# Nanobody swaps against a ketopantoate reductase family protein

The site on this ketopantoate reductase family protein from Coriobacteriia posed a mixed chemical problem. Its helices interspersed aspartates, glutamates and arginines with nonpolar side chains, and an adjoining loop presented a leucine and a tryptophan. A binder had to cover the greasy patches while accommodating the charges beside them.

Target sequence: MARAGISHAIEADIRRRQWIKFMLNVGLNQTCMVFGGTYGSIVAPGEQNRCFIAAMREAIAVARAEGVDLDEDDLLQMVSMVESLDPAGMPSMAQDRINRKRSEVDQFAGTVIRLADRHGILVPQNRYLYSRVAQIEAAYMDELDEGLRWE

Starting nanobody (VHH) sequence: QVKLEESGGGSVQAGGSLRLSCAASGHIAVILYGGWFRQVPGKEREGVARINAVTGRTWYADSVRDRFTISQDNAKNTVYLQMNSLKLEDTAIYYCTLELVLYSGPRLRYDVWGQGTQVTVSS

The predicted pose of the binder on its target:
Amino acid sequence: MARAGISHAIEADIRRRQWIKFMLNVGLNQTCMVFGGTYGSIVAPGEQNRCFIAAMREAIAVARAEGVDLDEDDLLQMVSMVESLDPAGMPSMAQDRINRKRSEVDQFAGTVIRLADRHGILVPQNRYLYSRVAQIEAAYMDELDEGLRWE
Amino acid sequence: QVKLEESGGGSVQAGGSLRLSCAASGHIAVILYGGWFRQVPGKEREGVARINAVTGRTWYADSVRDRFTISQDNAKNTVYLQMNSLKLEDTAIYYCTLELVLYSGPRLRYDVWGQGTQVTVSS
Repeated sequence: MARAGISHAIEADIRRRQWIKFMLNVGLNQTCMVFGGTYGSIVAPGEQNRCFIAAMREAIAVARAEGVDLDEDDLLQMVSMVESLDPAGMPSMAQDRINRKRSEVDQFAGTVIRLADRHGILVPQNRYLYSRVAQIEAAYMDELDEGLRWE
Repeated sequence: QVKLEESGGGSVQAGGSLRLSCAASGHIAVILYGGWFRQVPGKEREGVARINAVTGRTWYADSVRDRFTISQDNAKNTVYLQMNSLKLEDTAIYYCTLELVLYSGPRLRYDVWGQGTQVTVSS
């Protein structure tokens, strides 16, 4: 019984850390892709920063509805972590845009939207990010296809 | 959930013109691609024209190039096909198709097809 209690605490801690990583990816990766940003530009005051923060707050709301106790302190810790990175660096989805590859938007904003719909939570920032990423992908995926591809 | 309303078909004499319209209704966030296919009964559908709604890039089948023009009005969620210098061989059922993103639902990306509209060209 004591080992079962420790195992549940370990599983809960792992799940919480996975959700913090998800929150960061939702905000950082998608916003950098949409704005063509870097770690430096996303933490600078302005529209990119506001989008970054809002998208993560939406992920917090969804996490809490899923029973994971994320809060503003977790968000602020992740912002501080990004501030410590190479300001010229960029996350994987911004690299996907430069390399004209299919992004993980369905796994990030798509997941936030699906869970938000289930819980009746408003996630306008993630809906915006989903649509903008889809448009950016359509623009460069068309350049990769040499003709009409209609299923 | 998403419905396409096709219009503008009908009968016209060879050398005439028609304009097809395809209006999408529903909770649509954006249109990514629009296009038109046509089908003569007993034959496979063939692509006629396609537009990338994000970039404006277009494609046309060789048989309609310089006679047909595809265009869009994103504010109205509508794609158009202007068909000029119509020939007898343009007689077919014309189908609109859109690839789009929805605001909500179990699936956010959809390829949607219209019901088809008849175009008949006579001499």

Every structure and binding verdict here came from computation, not measurement. Residues are numbered sequentially along each chain, not by an antibody scheme. All swaps were made in the nanobody, each on the working design, meaning the best one up to that point.

## G35S

G35S was predicted to be affinity-neutral. Gly35 in CDR1 only grazed the target's Trp150, and serine did the same. The small added side chain apparently fitted without contributing, and the starting sequence remained the working design.

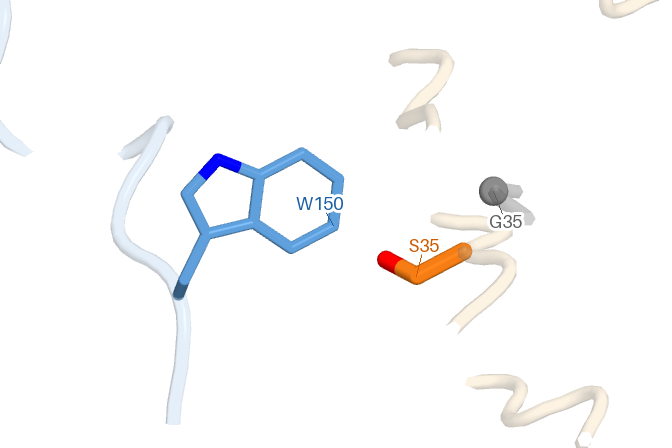
G35S beside Trp150, with the old side chain in gray, the new one in orange and target residues in blue, as in all close-ups. Throughout, dashed lines are the polar contacts of just the one model drawn; the text goes by what most predictions agree on, which may be fewer bonds.

## Y110T

Y110T made for a better predicted binder and was carried forward. Neither tyrosine nor threonine at this CDR3 position kept up a contact with the target, so the contacts did not explain the gain. A smaller, beta-branched residue may have suited the loop's own shape.

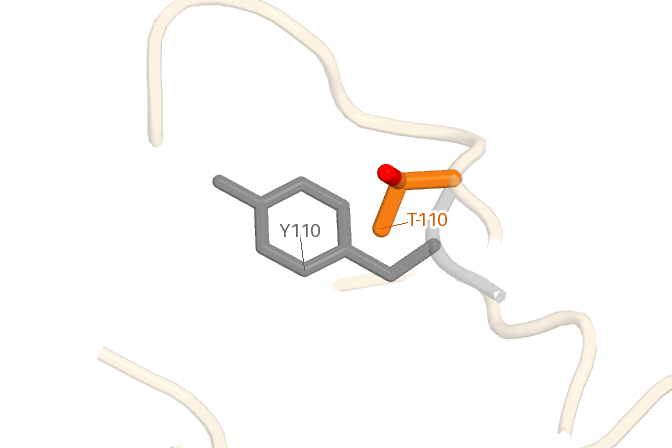
Y110T, with no target residue near enough to be drawn.

## V30I

With V30I, the nanobody was expected to bind less well, so valine stayed. Both side chains rested against the target's Gln135 from CDR1, but the variant lost a hydrogen bond from binder Arg57 to the backbone of target Asp142. The extra carbon found no new partner and may have nudged the binder out of position.

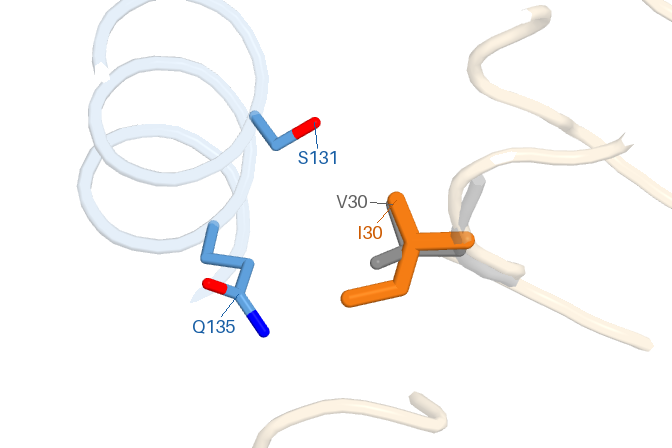
V30I with target Ser131 and Gln135.

## L108N

The modelled grip loosened with L108N, and the swap was dropped. Leu108 in CDR3 had lain against the target's Ile113 and Tyr130, whereas asparagine kept only Tyr130. Nearby binder residues picked up contacts, but binder Tyr33 lost its hydrogen bond to the target's Ala138 backbone, and binder Arg109 its salt bridge to Glu137. A polar amide was probably a poor cover for this hydrophobic patch.

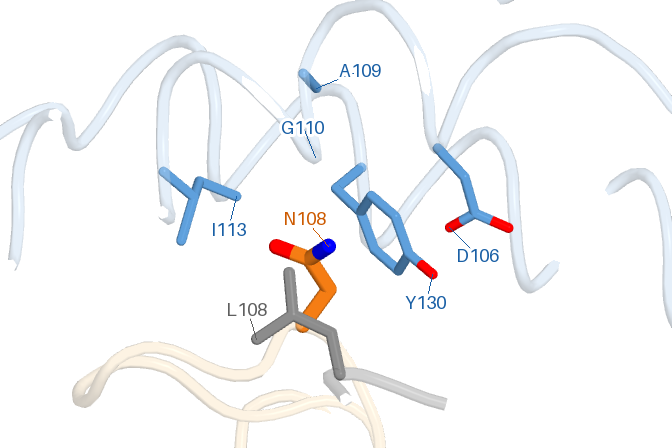
L108N with target residues including Ile113 and Tyr130.

## Y103M

Y103M had a predicted affinity similar to that of the working design and was not adopted. Methionine gave up the CDR3 tyrosine's packing against target Arg127 but preserved the main-chain hydrogen bond to it. The ring therefore seemed dispensable.

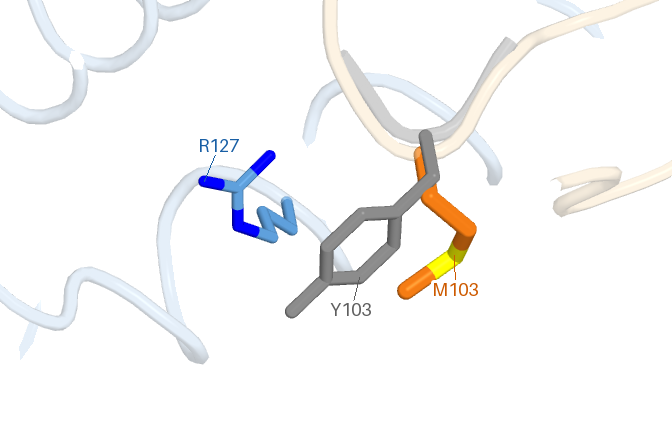
Y103M beside target Arg127.

## R57W + L108V

R57W + L108V was computed to reduce affinity and was discarded. Arg57 in CDR2 had formed salt bridges with target Asp142 and Asp145, while the uncharged tryptophan leaned on target Leu148 instead. Valine at 108 still reached the target's Ile113 and Tyr130, and binder Tyr33 lost its bond to Ala138. Lost charge pairing was a plausible cause, though the two swaps could not be separated.

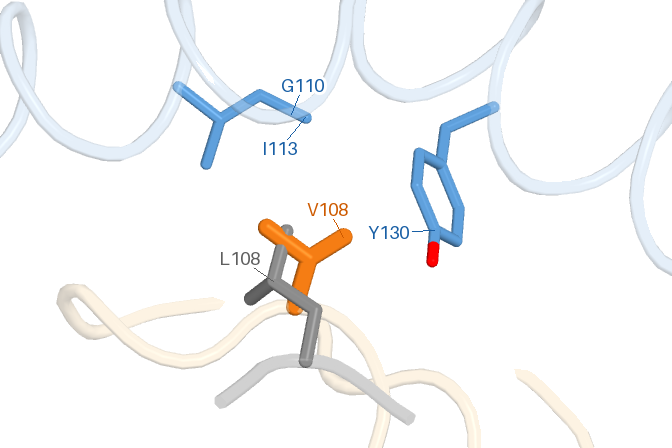
L108V with target Gly110, Ile113 and Tyr130.

## R50Y

R50Y made for a worse predicted binder, so arginine stayed. From CDR2, Arg50 had hydrogen-bonded to the backbone of target Gly147 and lain along Leu148 and Trp150. Tyrosine retained only Trp150, suggesting that a rigid ring could not match arginine's long, flexible chain and polar tip.

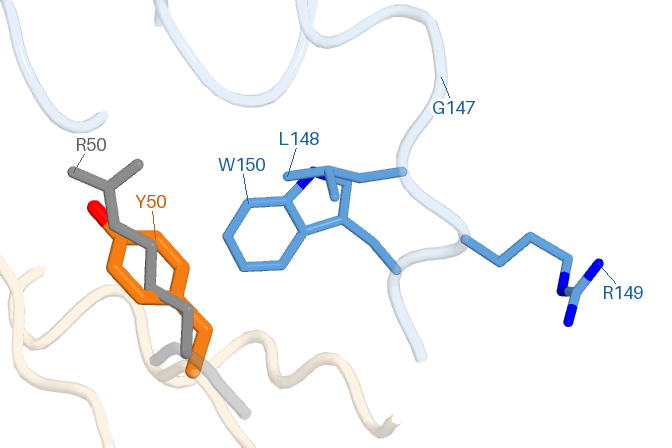
R50Y with target Gly147, Leu148, Arg149 and Trp150.

## A29S + E99A

With A29S + E99A, the nanobody was expected to bind better, and both swaps entered the working design. Position 29 in CDR1 only brushed target Ser131 before and after, and position 99 in CDR3 had no stable partner in either form.

Elsewhere, binder Arg109 gained a salt bridge to target Asp106 and a hydrogen bond to Tyr130, while binder Arg50 and Thr97 let go of Gly147 and Trp150, respectively. Removing a negative charge may have freed Arg109 to engage the target, but neither swap was tried alone.

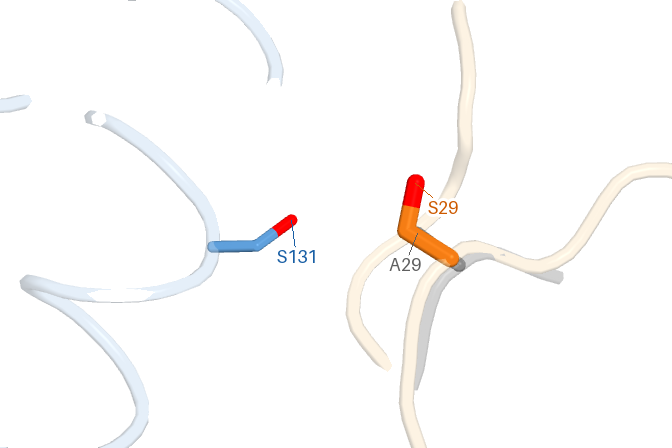
A29S beside target Ser131.

## R57Y + G105R

The modelled grip loosened sharply with R57Y + G105R, and neither swap was kept. Tyrosine at 57 lost the salt bridge to target Asp142 and found no lasting replacement. Arginine at 105 in CDR3 formed one with target Asp117, which glycine had scarcely reached, but binder Arg109 lost Asp106. The new ion pair evidently did not offset the rest, which may have included the cost of replacing a flexible glycine.

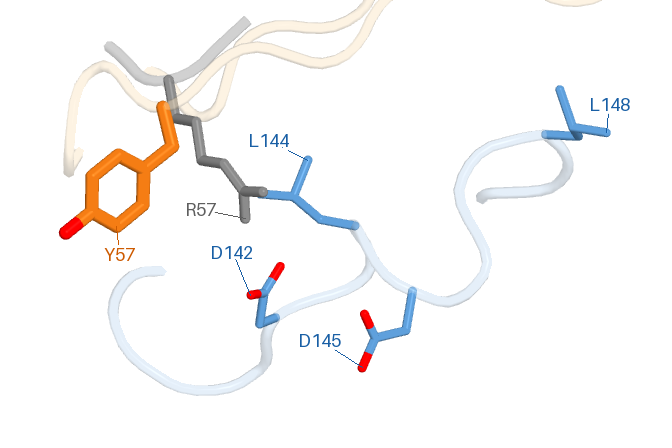
R57Y with target Asp142, Leu144, Asp145 and Leu148.

## N52W + R57K

Predicted affinity was lower for N52W + R57K, which was set aside. In CDR2, tryptophan hydrogen-bonded to target Asp142 but gave up Asn52's bond to the Ala138 backbone, and binder Tyr33 lost its bond there too. Lysine kept the positive charge at 57 yet hardly reached Asp142. Either the bulky ring or the shorter cation could have been responsible.

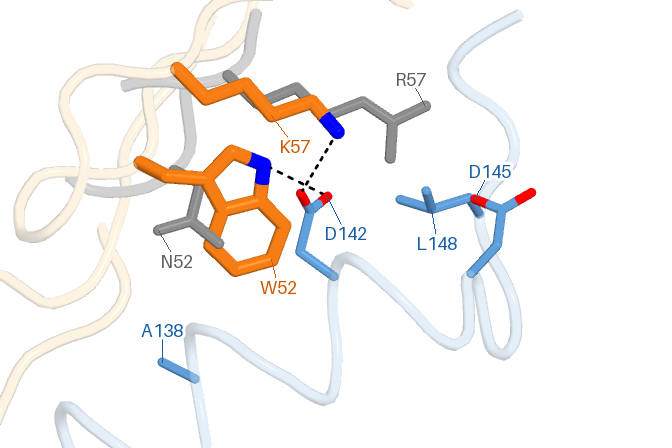
N52W + R57K with target Ala138, Asp142, Asp145 and Leu148.

## W59M + L108Y

W59M + L108Y was an affinity-reducing change in the predictions and was not retained. Methionine in CDR2 kept the tryptophan's contacts with target Leu148 and Trp150 and added Arg149. Tyrosine at 108 still covered target Ile113 and Tyr130 and added a hydrogen bond to Asp117. However, binder Leu32 lost its packing on Ala138, Tyr33 its hydrogen bond there, and Arg109 its bridge to Asp106. The local gains seemed to come at the expense of the wider fit.

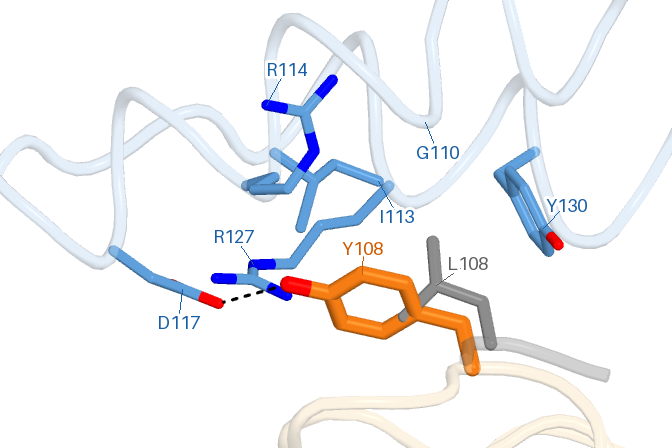
L108Y with target residues including Ile113, Asp117 and Tyr130.

## D111L

D111L made for a better predicted binder and joined the working design. Asp111 in CDR3 had held no consistent contact, whereas leucine settled against the target's Trp150. Binder Thr97 also returned to that ring, and binder Arg50 gained a salt bridge to Asp142. A nonpolar side chain likely suited the indole better than a carboxylate did.

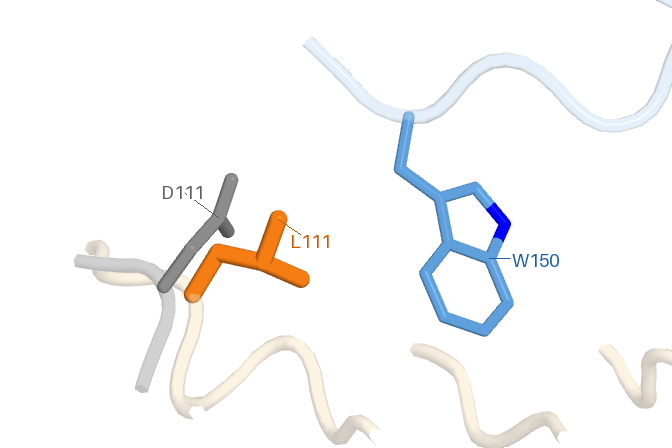
D111L beside target Trp150.

## R109S

With R109S, binding was expected to weaken, so arginine stayed. This CDR3 residue had bridged target Asp106 and Glu137 while packing against and hydrogen-bonding to Tyr130. Serine managed only hydrogen bonds to Tyr130, and binder Arg50 and Trp59 lost Asp142 and Leu148, respectively. Pairing with both acids apparently required a long, positive side chain.

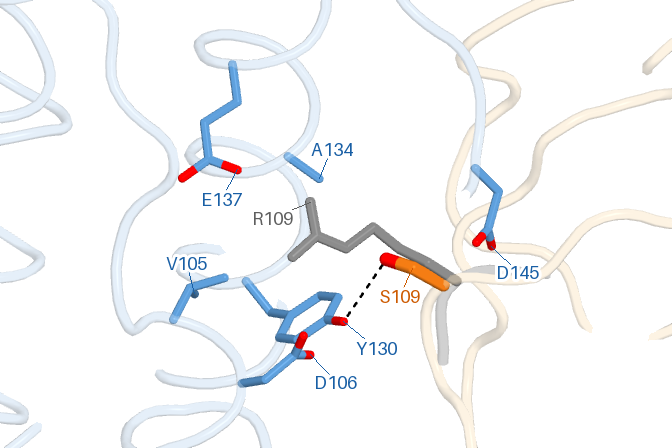
R109S with target residues including Asp106, Tyr130 and Glu137.

## V54M + R109A

The predicted grip loosened greatly with V54M + R109A, and the pair was rejected. Val54 in CDR2 had rested on target Gln135, and alanine at 109 could not supply arginine's salt bridges. The variant could not be placed reliably on the target, so its contacts were unknown. Losing arginine fitted the R109S result, but methionine may have contributed.

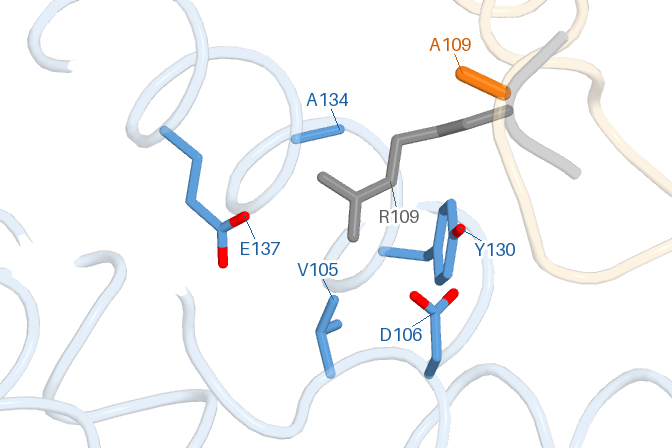
R109A laid onto the earlier design's pose, with target residues including Asp106, Tyr130 and Glu137.

## T97N + Y103K

T97N + Y103K had about the same predicted affinity as the working design, which stayed unchanged. Asparagine, like threonine, touched target Trp150. Lysine lost tyrosine's side-chain contacts with target Arg127 but, as methionine had, kept the main-chain hydrogen bond. Gains elsewhere, including a hydrogen bond from binder Asn52 to target Asp142, may have balanced losses such as binder Arg50's salt bridge.

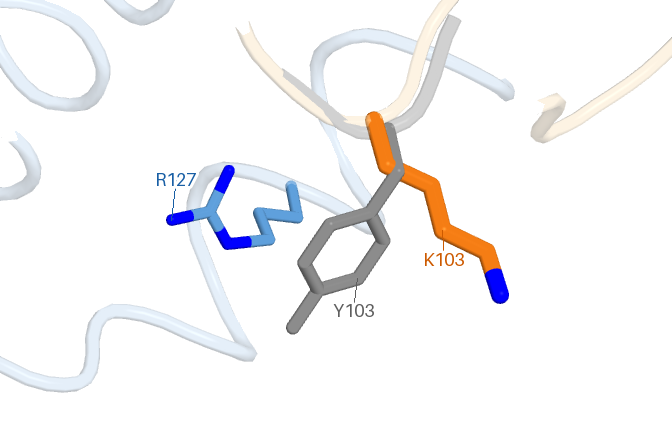
Y103K beside target Arg127.

## Y33G + G105Q

Y33G + G105Q was computed to reduce affinity severely and was discarded. Tyr33 in CDR1 had hydrogen-bonded to the target's Ala138 backbone and contacted Ala138, Asp142 and Trp150, while Gly105 only skimmed target Asp117. No trustworthy pose emerged for the variant. Removing such a well-connected ring was a likely cause, although both designs that replaced Gly105 fared very poorly.

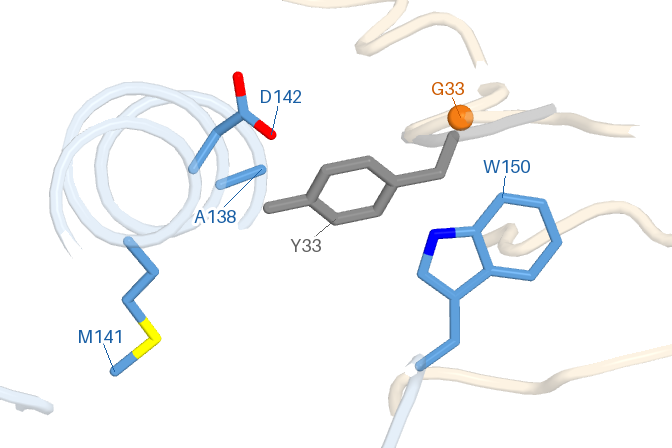
Y33G laid onto the earlier design's pose, with target Ala138, Met141, Asp142 and Trp150.

## The final design

The best design overall carried A29S + E99A + Y110T + D111L. It was predicted to bind far better than the starting nanobody, with a confidently modelled interface.

Final sequence: QVKLEESGGGSVQAGGSLRLSCAASGHISVILYGGWFRQVPGKEREGVARINAVTGRTWYADSVRDRFTISQDNAKNTVYLQMNSLKLEDTAIYYCTLALVLYSGPRLRTLVWGQGTQVTVSS

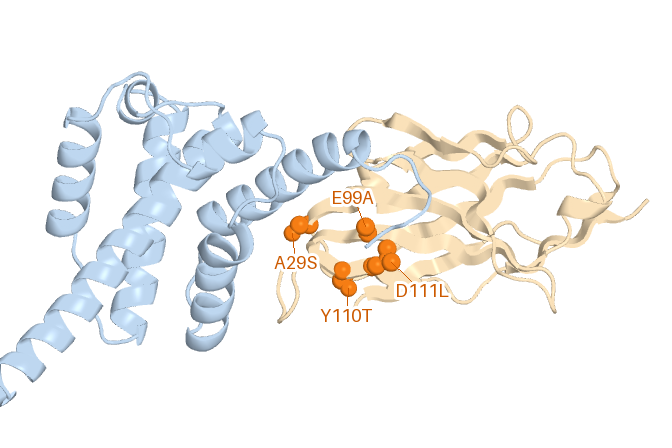
The final complex, with the target in pale blue, the binder in pale orange and side chains that differ from the start as orange spheres.

## What the target wants from a binder

The predictions favored arginine at binder position 109 for target Asp106 and Glu137, and leucine at 108 for the patch formed by Ile113 and Tyr130. Near target Trp150, they preferred leucine to aspartate at 111 and arginine to tyrosine at 50. Valine suited position 30, against target Gln135, better than isoleucine did.

Evidence from paired swaps also supported keeping binder Tyr33 and Asn52, which hydrogen-bonded to the target's Ala138 backbone, along with Arg57 and Gly105. Position 103 tolerated different side chains while its backbone held target Arg127. Threonine at 110 and the Ser29 and Ala99 pair helped the predictions with little or no direct contact.

The changes to avoid were those that stripped charge from the arginines facing acidic patches, put a small polar residue at 108, or added local contacts while disturbing the hydrogen bonds to target Ala138.